# Fitting a nanobody to 2-phospho-L-lactate guanylyltransferase

How does a binder grip a surface where leucines and phenylalanines lie among polar groups? Covering hydrocarbon is favorable, but every polar group stripped of water needs a new partner. That is the problem at this site on 2-phospho-L-lactate guanylyltransferase from Nitrososphaerota. All structures and binding outcomes here are computed, not measured.

The target: MRTAAIIPVKSFERAKTRLGIGGRRRSELCRLMLAEVLGAAAGSSHIDEVVVVTRDPEAARMGRGAGATVLDDPEEAGVNEAIAIADRHVAGSGLDASIVLPQDIPFMTSDEIAFLMGHAAPPSFVIVVPSRRFDGTNALVRMPGGIMRTHYDEDSYRIHLAEAGKVTPNAALLFSAGMMADIDTMEDITQMPEAGRKPDVARRIREIAGA

The starting nanobody: QVQLQESGGGLVQAGGSLRLSCAASERTLSTYAMGWFRQGPGKEREFAAAINWNGDVTYYADSVKGRFTISRDNDKNTVYLQMNSLKPDDTAVYYCAALPDGVVIWFLSDSYYDYWGQGTQVTVSS

In silico complex, binder last:
Amino acid sequence: MRTAAIIPVKSFERAKTRLGIGGRRRSELCRLMLAEVLGAAAGSSHIDEVVVVTRDPEAARMGRGAGATVLDDPEEAGVNEAIAIADRHVAGSGLDASIVLPQDIPFMTSDEIAFLMGHAAPPSFVIVVPSRRFDGTNALVRMPGGIMRTHYDEDSYRIHLAEAGKVTPNAALLFSAGMMADIDTMEDITQMPEAGRKPDVARRIREIAGA
Amino acid sequence: QVQLQESGGGLVQAGGSLRLSCAASERTLSTYAMGWFRQGPGKEREFAAAINWNGDVTYYADSVKGRFTISRDNDKNTVYLQMNSLKPDDTAVYYCAALPDGVVIWFLSDSYYDYWGQGTQVTVSS
């Protein structure tokens, strides 16, 4: 089963405005978190291609440096539109499955990707990993890679499960702590529930954010 | 090995309510994901509801959403299905199922659940 990791990346200047920190520090934080997500994806034996979708020139350089295919997102119309760009690429490349990985889950590890893919159910399946607050979706595994459109816009993990049920009997909700630990608010940084997974990364996040 | 026993089935008029229970023997269910499935006359077994190991997350088939509530009491080693506003189409044998890896809940696909009860009949008269 050949799998693409799809990493949609919002321009750093427009990302994480809810943190309430200066733009230079937000950009530095976004770089740190993307580097961790890219490293985990590129280091996974279960990922055959990393696909970064972005209009941000620095995110594109980081993607290329990690060996990723970089696709342009010139309109930056939203995360679902970025994933659709990647889905067309994946369909044209003959890959079997895809995993969507948000840019803001820095404590995710390659071992967690292996854990998710160990629950694969070919020839068709969907695995949803929710956000830790259970109001959204973080990781999303799909086989075939574009079996359904994504709905990352609202209280989305329930929407993703409902849509998966229309296209495959093999839909699952799976909990993986590092994948569930997105960083979106200062409260997330203050609590940082998965800091122990990557203590140097956690320290750098606190320094950048002034926490 | 987990032995599951459903109870609480029976005959009820349309619009009525029933509460199904699923109790385990031999082993605690506190690390298990649990599901309820049902099989109507002449139909394949279908997913109804699921709950993760600690009860924080539930999911329902569209056909029962808003009418059925799954819950668990890990101290009593029991899972419940509260069924309200019952319809004749809810007539089925209801099965409780357990999956030892409580961090994964497979919806719709009964092939991933390792342990099953014998079933309890629910009959809804018009």

Numbering is sequential along each chain, not by an antibody scheme. Each trial alters the current lead, the best design so far, and only improvements carry forward.

## CDR2 and the front of CDR3

If you try Y59G in the binder, what outcome would you anticipate?

Result: A predicted decline. The binder's Tyr59, in CDR2, rests against target Leu161. Glycine has no side chain to cover that leucine, which may be why the variant cannot be placed reliably.

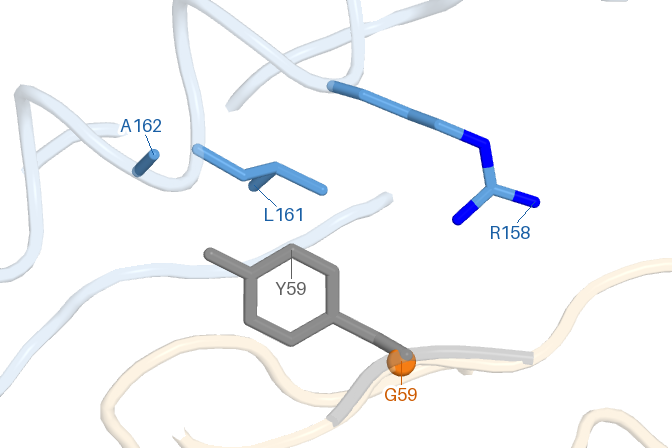
Y59G laid onto the earlier pose, with the old side chain gray, the new residue orange, and target Arg158, Leu161 and Ala162 blue. The close-ups each come from a single predicted structure, whose polar contacts are dashed; a bond that most other predictions lack is treated as absent in the text.

Does the D101N variant bind less or more avidly than the current lead?

Result: Less avidly, by prediction. Asp101 in CDR3 hydrogen-bonds to target His119. Asparagine keeps the size but drops the charge, which may matter in this version of the loop, though its contacts are uncertain.

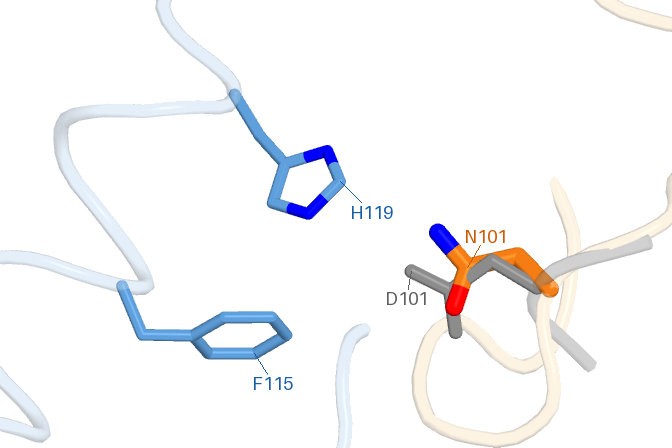
D101N beside target Phe115 and His119.

Is binding better after N52I+V57K+T58Y+V104F, or not?

Result: It is predicted to be worse. In CDR2, Asn52 meets target Phe175, Val57 covers Phe134, Leu173 and Phe175, and Thr58 grazes Arg158. CDR3's Val104 lies against target His119 and Leu174. Added charge and bulk may suit this largely greasy patch poorly, but no clear pose emerges and no single swap can be blamed.

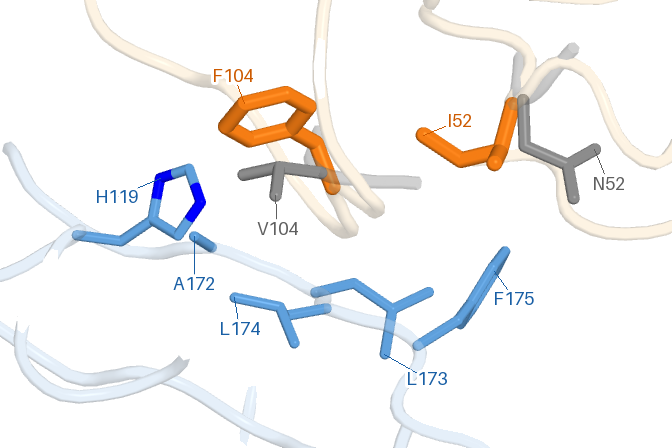
V104F and N52I laid onto the earlier pose, near target His119, Leu174 and Phe175.

Which word fits the Y59A variant's binding: stronger or weaker?

Result: Weaker, as modelled, with no dependable pose. Alanine, like glycine, is probably too short to replace the tyrosine ring against target Leu161.

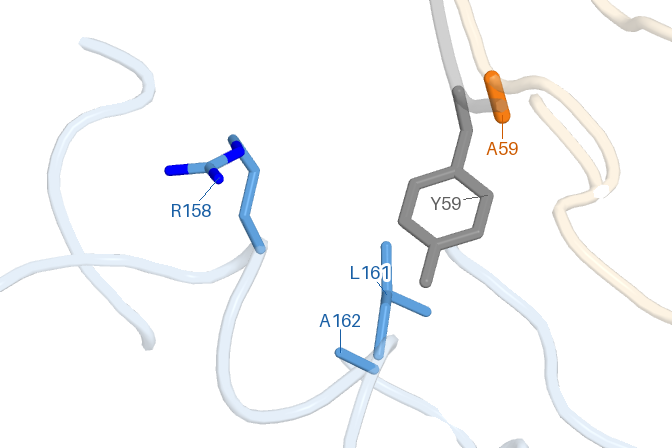
Y59A beside target Arg158, Leu161 and Ala162.

## CDR3 along the target strand

Is V103R harmful or helpful to the complex?

Result: Helpful, by a large predicted margin, and the variant becomes the current lead. Like valine, the binder's Arg103 touches target Phe115 and makes a backbone hydrogen bond with Phe175. Two hydrogen bonds disappear, from binder Asp101 to His119 and binder Ser109 to Pro169. Arginine can pair favorably with an aromatic ring, but the contacts alone do not explain the gain.

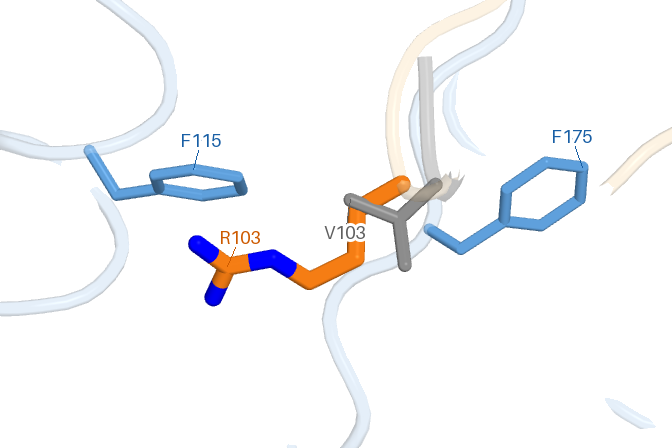
V103R beside target Phe115 and Phe175.

Judge the I105V+L108M+S109P variant: does binding drop?

Result: Yes, predicted binding drops. Binder Val105 keeps the backbone bond to target Leu173 but lacks isoleucine's reach to Phe175. Met108 holds target Pro169 and releases Gly165, while Pro109 settles against Pro169 and Asn170, which serine only brushes. Binder Trp106 also leaves Ala121, and Tyr112 loses its bond to Asn170. Together these losses plausibly outweigh the new packing.

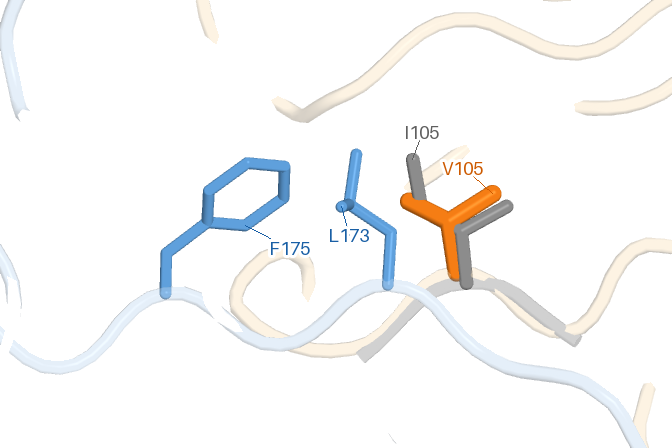
I105V beside target Leu173 and Phe175.

What would you anticipate from Y112P?

Result: A decline in computed binding. The binder's Tyr112 hydrogen-bonds to target Asn170, whereas proline makes no lasting contact. Binder Ser109 regains its backbone bond to Pro169, apparently too little to compensate.

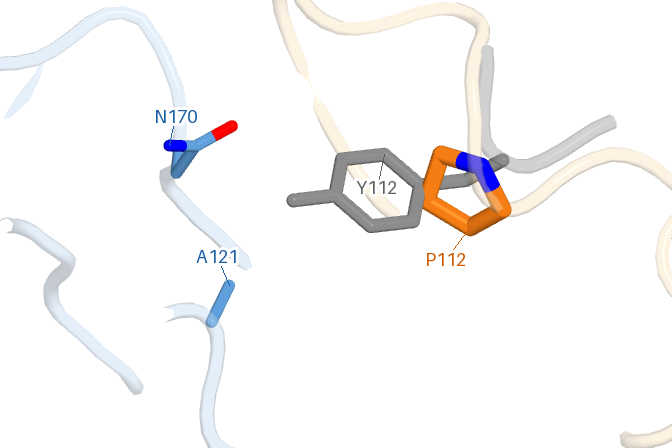
Y112P beside target Ala121 and Asn170.

Can you tell me whether the Y112F variant binds less or more avidly?

Result: More avidly, the prediction says, so Phe112 joins the current lead. Without its hydroxyl, the ring trades the hydrogen bond for packing against target Ala121 and Asn170. Binder Ser109 again recovers its bond to Pro169. Since proline restores that bond too, ring packing is the likelier source of the gain.

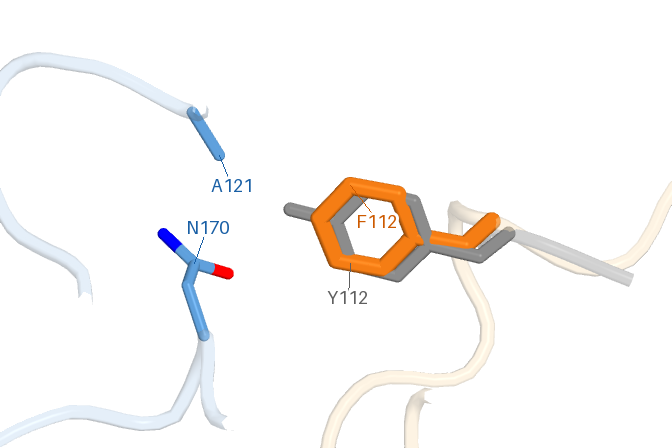
Y112F beside target Ala121 and Asn170.

Is binding better after W106L, or not?

Result: It is predicted to be far worse. The binder's Trp106 spans target His119, Ala121, Ile127, Asn170, Ala171 and Ala172. Leucine probably cannot fill that broad seat with the loop arranged this way, and the variant finds no convincing placement.

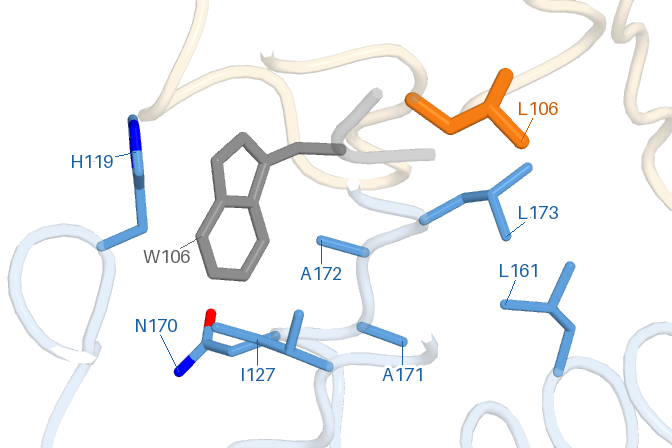
W106L laid onto the earlier pose, near target His119, Ile127, Asn170 and Ala172.

Pick the word for the L108I variant's binding: stronger or weaker?

Result: Weaker, as computed. Both side chains lie against target Gly165 and Pro169, so the contacts offer no explanation. Isoleucine branches closer to the backbone, which might strain the loop.

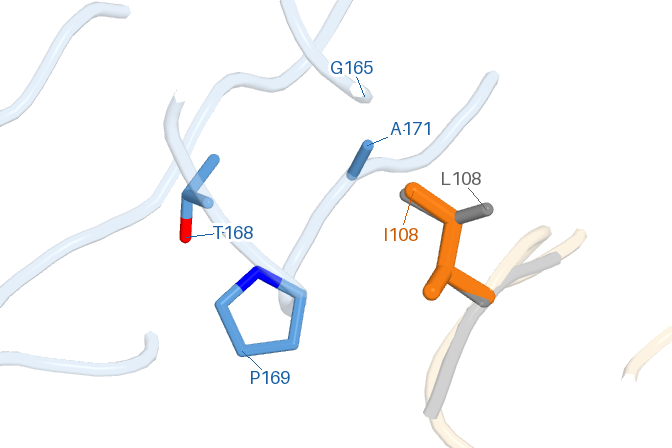
L108I beside target Gly165, Thr168, Pro169 and Ala171.

Is Y59R+R103F+I105V+F112L harmful or helpful?

Result: Very harmful in the prediction, leaving no trustworthy pose. The swaps alter the binder side chains that cover target Leu161 (Tyr59), Phe115 (Arg103), Phe175 (Ile105), and Ala121 and Asn170 (Phe112). Packing is probably disturbed in several places, and the shares cannot be separated.

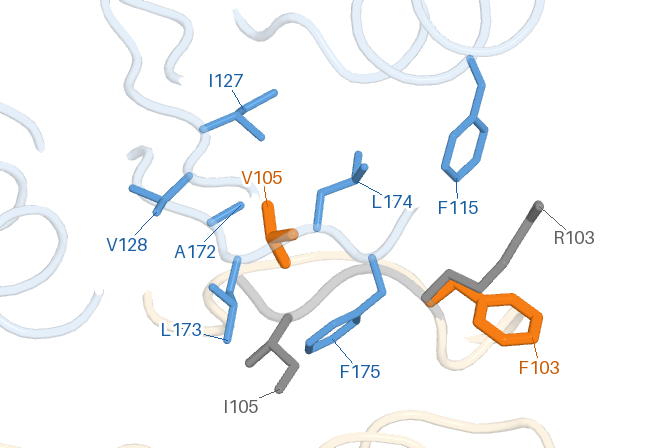
R103F and I105V laid onto the earlier pose, near target Phe115, Leu173 and Phe175.

## CDR3 around target Phe175, His119 and Leu161

Consider G102D: does binding drop?

Result: Yes, modelled binding drops. Glycine and aspartate both merely skim target Phe175, but binder Trp53 loses its packing on that ring. The cost seems indirect, perhaps because replacing a flexible glycine displaces the neighboring CDR2.

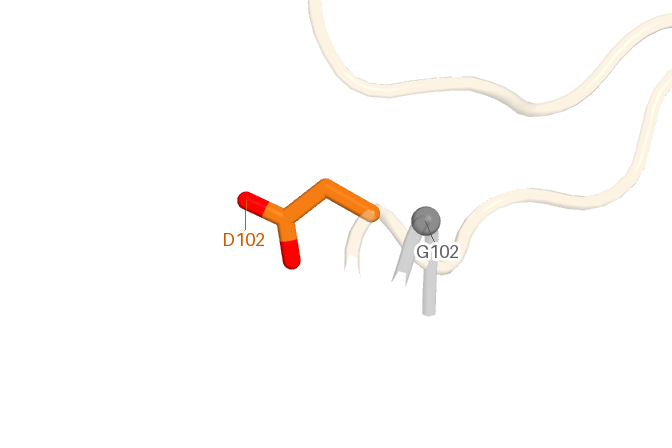
G102D, with no target residue close enough to be drawn.

If you try R103E+V104F+F107Y, what do you anticipate?

Result: A steep predicted decline, with the pose unresolved. Glutamate reverses the charge beside target Phe115, and phenylalanine adds bulk where binder Val104 meets His119 and Leu174. Tyrosine adds a hydroxyl to binder Phe107, which touches Leu161 and Ala172 and pairs its backbone with Ala171. Any of these could contribute.

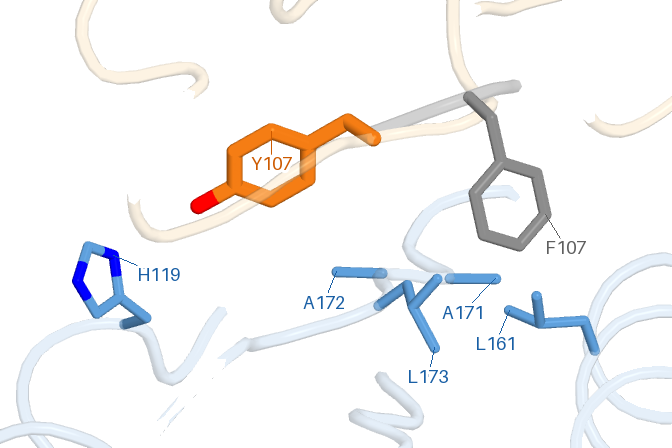
F107Y near target His119, Leu161, Ala171 and Ala172.

Does the P100R+W106L+F107Y+F112P variant bind less or more avidly?

Result: More avidly, by prediction, and all four swaps enter the current lead. Binder Leu106 leaves tryptophan's seat for target Leu161 and Leu173, bonding to the latter's backbone. Binder Tyr107 gives up Leu161 and Ala171, keeps Ala172 and hydrogen-bonds to His119. Neither Arg100 nor the proline it replaces holds the target, and Pro112 surrenders the ring's contacts.

Elsewhere, binder Tyr59 gains contacts with Arg158 and Ala162, and Ile105 packs against Leu173, while binder Asn52 and Val57 leave Phe175 and Val104 leaves His119. Part of CDR3 appears to slide by one residue along the strand. That could explain why three swaps seen in losing variants work together here.

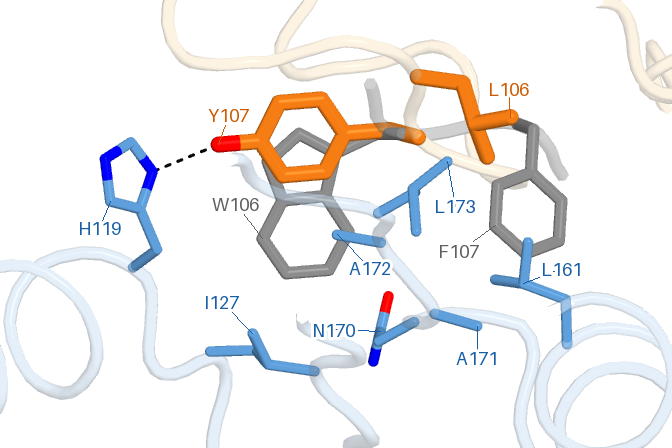
W106L and F107Y near target His119, Leu161, Ala172 and Leu173.

Is binding better after L106I, or not?

Result: It is far worse, as modelled. Isoleucine keeps the backbone bond to target Leu173, but its side chain abandons Leu161 and Leu173 for Phe175. Binder Val104 leaves Leu174 and takes over Arg103's contacts with Phe115 and Phe175, while binder Ile105 reaches His119. Moving one methyl group seems to push the loop into a poorer alignment.

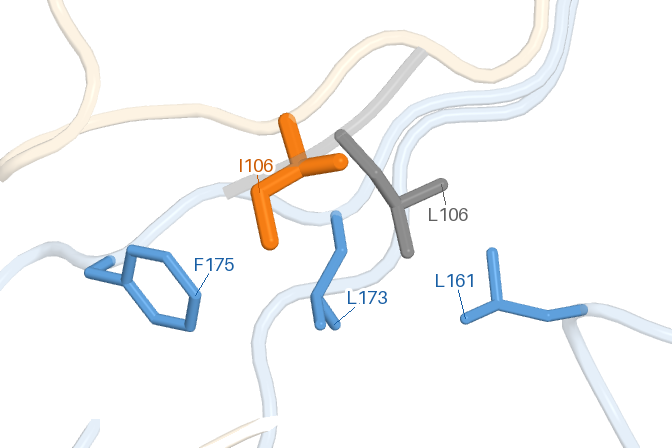
L106I beside target Leu161, Leu173 and Phe175.

Stronger or weaker: which describes binding after D101N+G102S+Y107Q?

Result: Stronger, as predicted, making this the current lead. Binder residue 101 shifts its glancing contact from Phe115 to His119, and residue 102 stays off the target. Gln107 loses tyrosine's bond to target His119 and only brushes Ala171 and Ala172. Binder Leu106 leaves Leu161, but Ile105 gains target Pro130 and Leu174, and Ser109 bonds to the backbone of target Ala171. The benefit may come through these neighbors, with no one swap earning the credit.

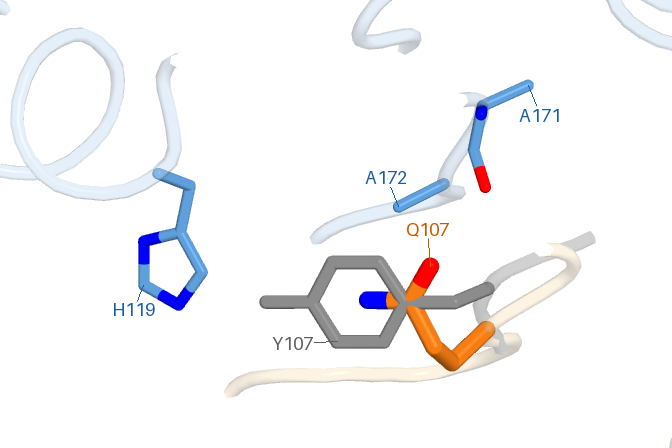
Y107Q beside target His119, Ala171 and Ala172.

Is Q107Y harmful or helpful?

Result: Neither; it is predicted to be roughly neutral, so glutamine stays. Tyrosine recovers target His119 and Ala172, and binder Leu106 returns to Leu161. In exchange, binder Ile105 loses Pro130 and Ser109 loses its bond to Ala171. The trade looks even, suggesting that the preceding gain owes more to D101N, G102S or both.

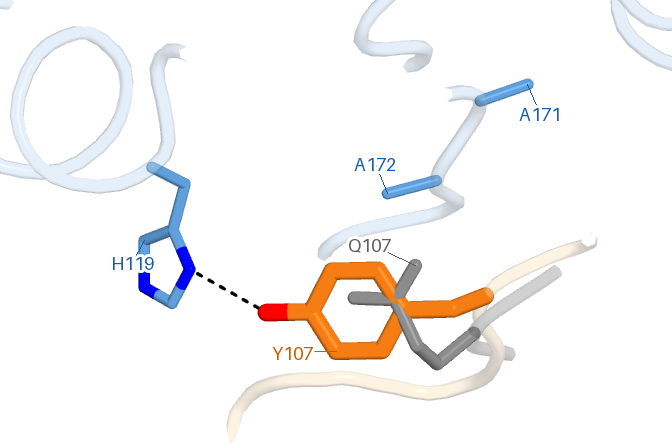
Q107Y beside target His119, Ala171 and Ala172.

## The whole interface

The best design overall: QVQLQESGGGLVQAGGSLRLSCAASERTLSTYAMGWFRQGPGKEREFAAAINWNGDVTYYADSVKGRFTISRDNDKNTVYLQMNSLKPDDTAVYYCAALRNSRVILQLSDSPYDYWGQGTQVTVSS

It carries P100R+D101N+G102S+V103R+W106L+F107Q+Y112P and is predicted to bind far better than the start, with a confidently modelled interface.

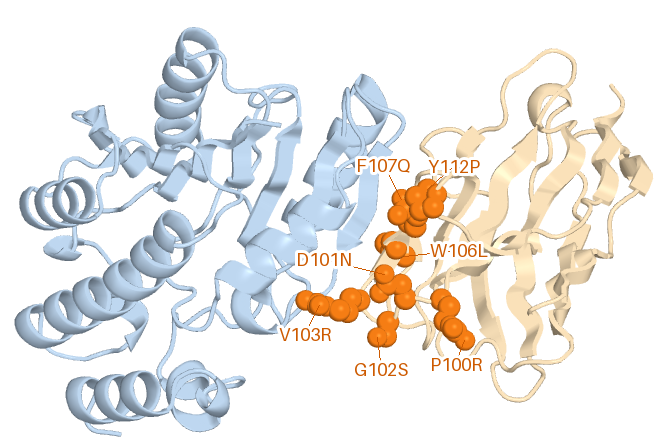
The final complex, with the target pale blue, the binder pale orange and side chains that differ from the start as orange spheres.

So what does this target want? The predictions favor a CDR3 that pairs backbone to backbone with it: binder Arg103 with target Phe175, Ile105 and Leu106 with Leu173, and Leu108 with Ala171. Binder Ser109 adds hydrogen bonds to the backbone of Pro169 and Ala171.

For side chains, they favor arginine at 103 beside target Phe115, a compact valine at 104 on Leu174, and isoleucine at 105 across the hydrophobic patch from Pro130 and Phe134 to Phe175. In CDR2, Val57 covers target Phe134, the Thr58 backbone bonds to Arg158, and tyrosine at 59 covers Leu161 and Ala162. Position 107 accepts glutamine or tyrosine.

The predictions disfavor shrinking Tyr59, isoleucine in place of leucine at 106 or 108, and aspartate at 102, each in the setting tried. Asn101, Leu106 and Pro112 each lose when introduced alone yet appear in the best design, so CDR3 side chains are best chosen together with their neighbors.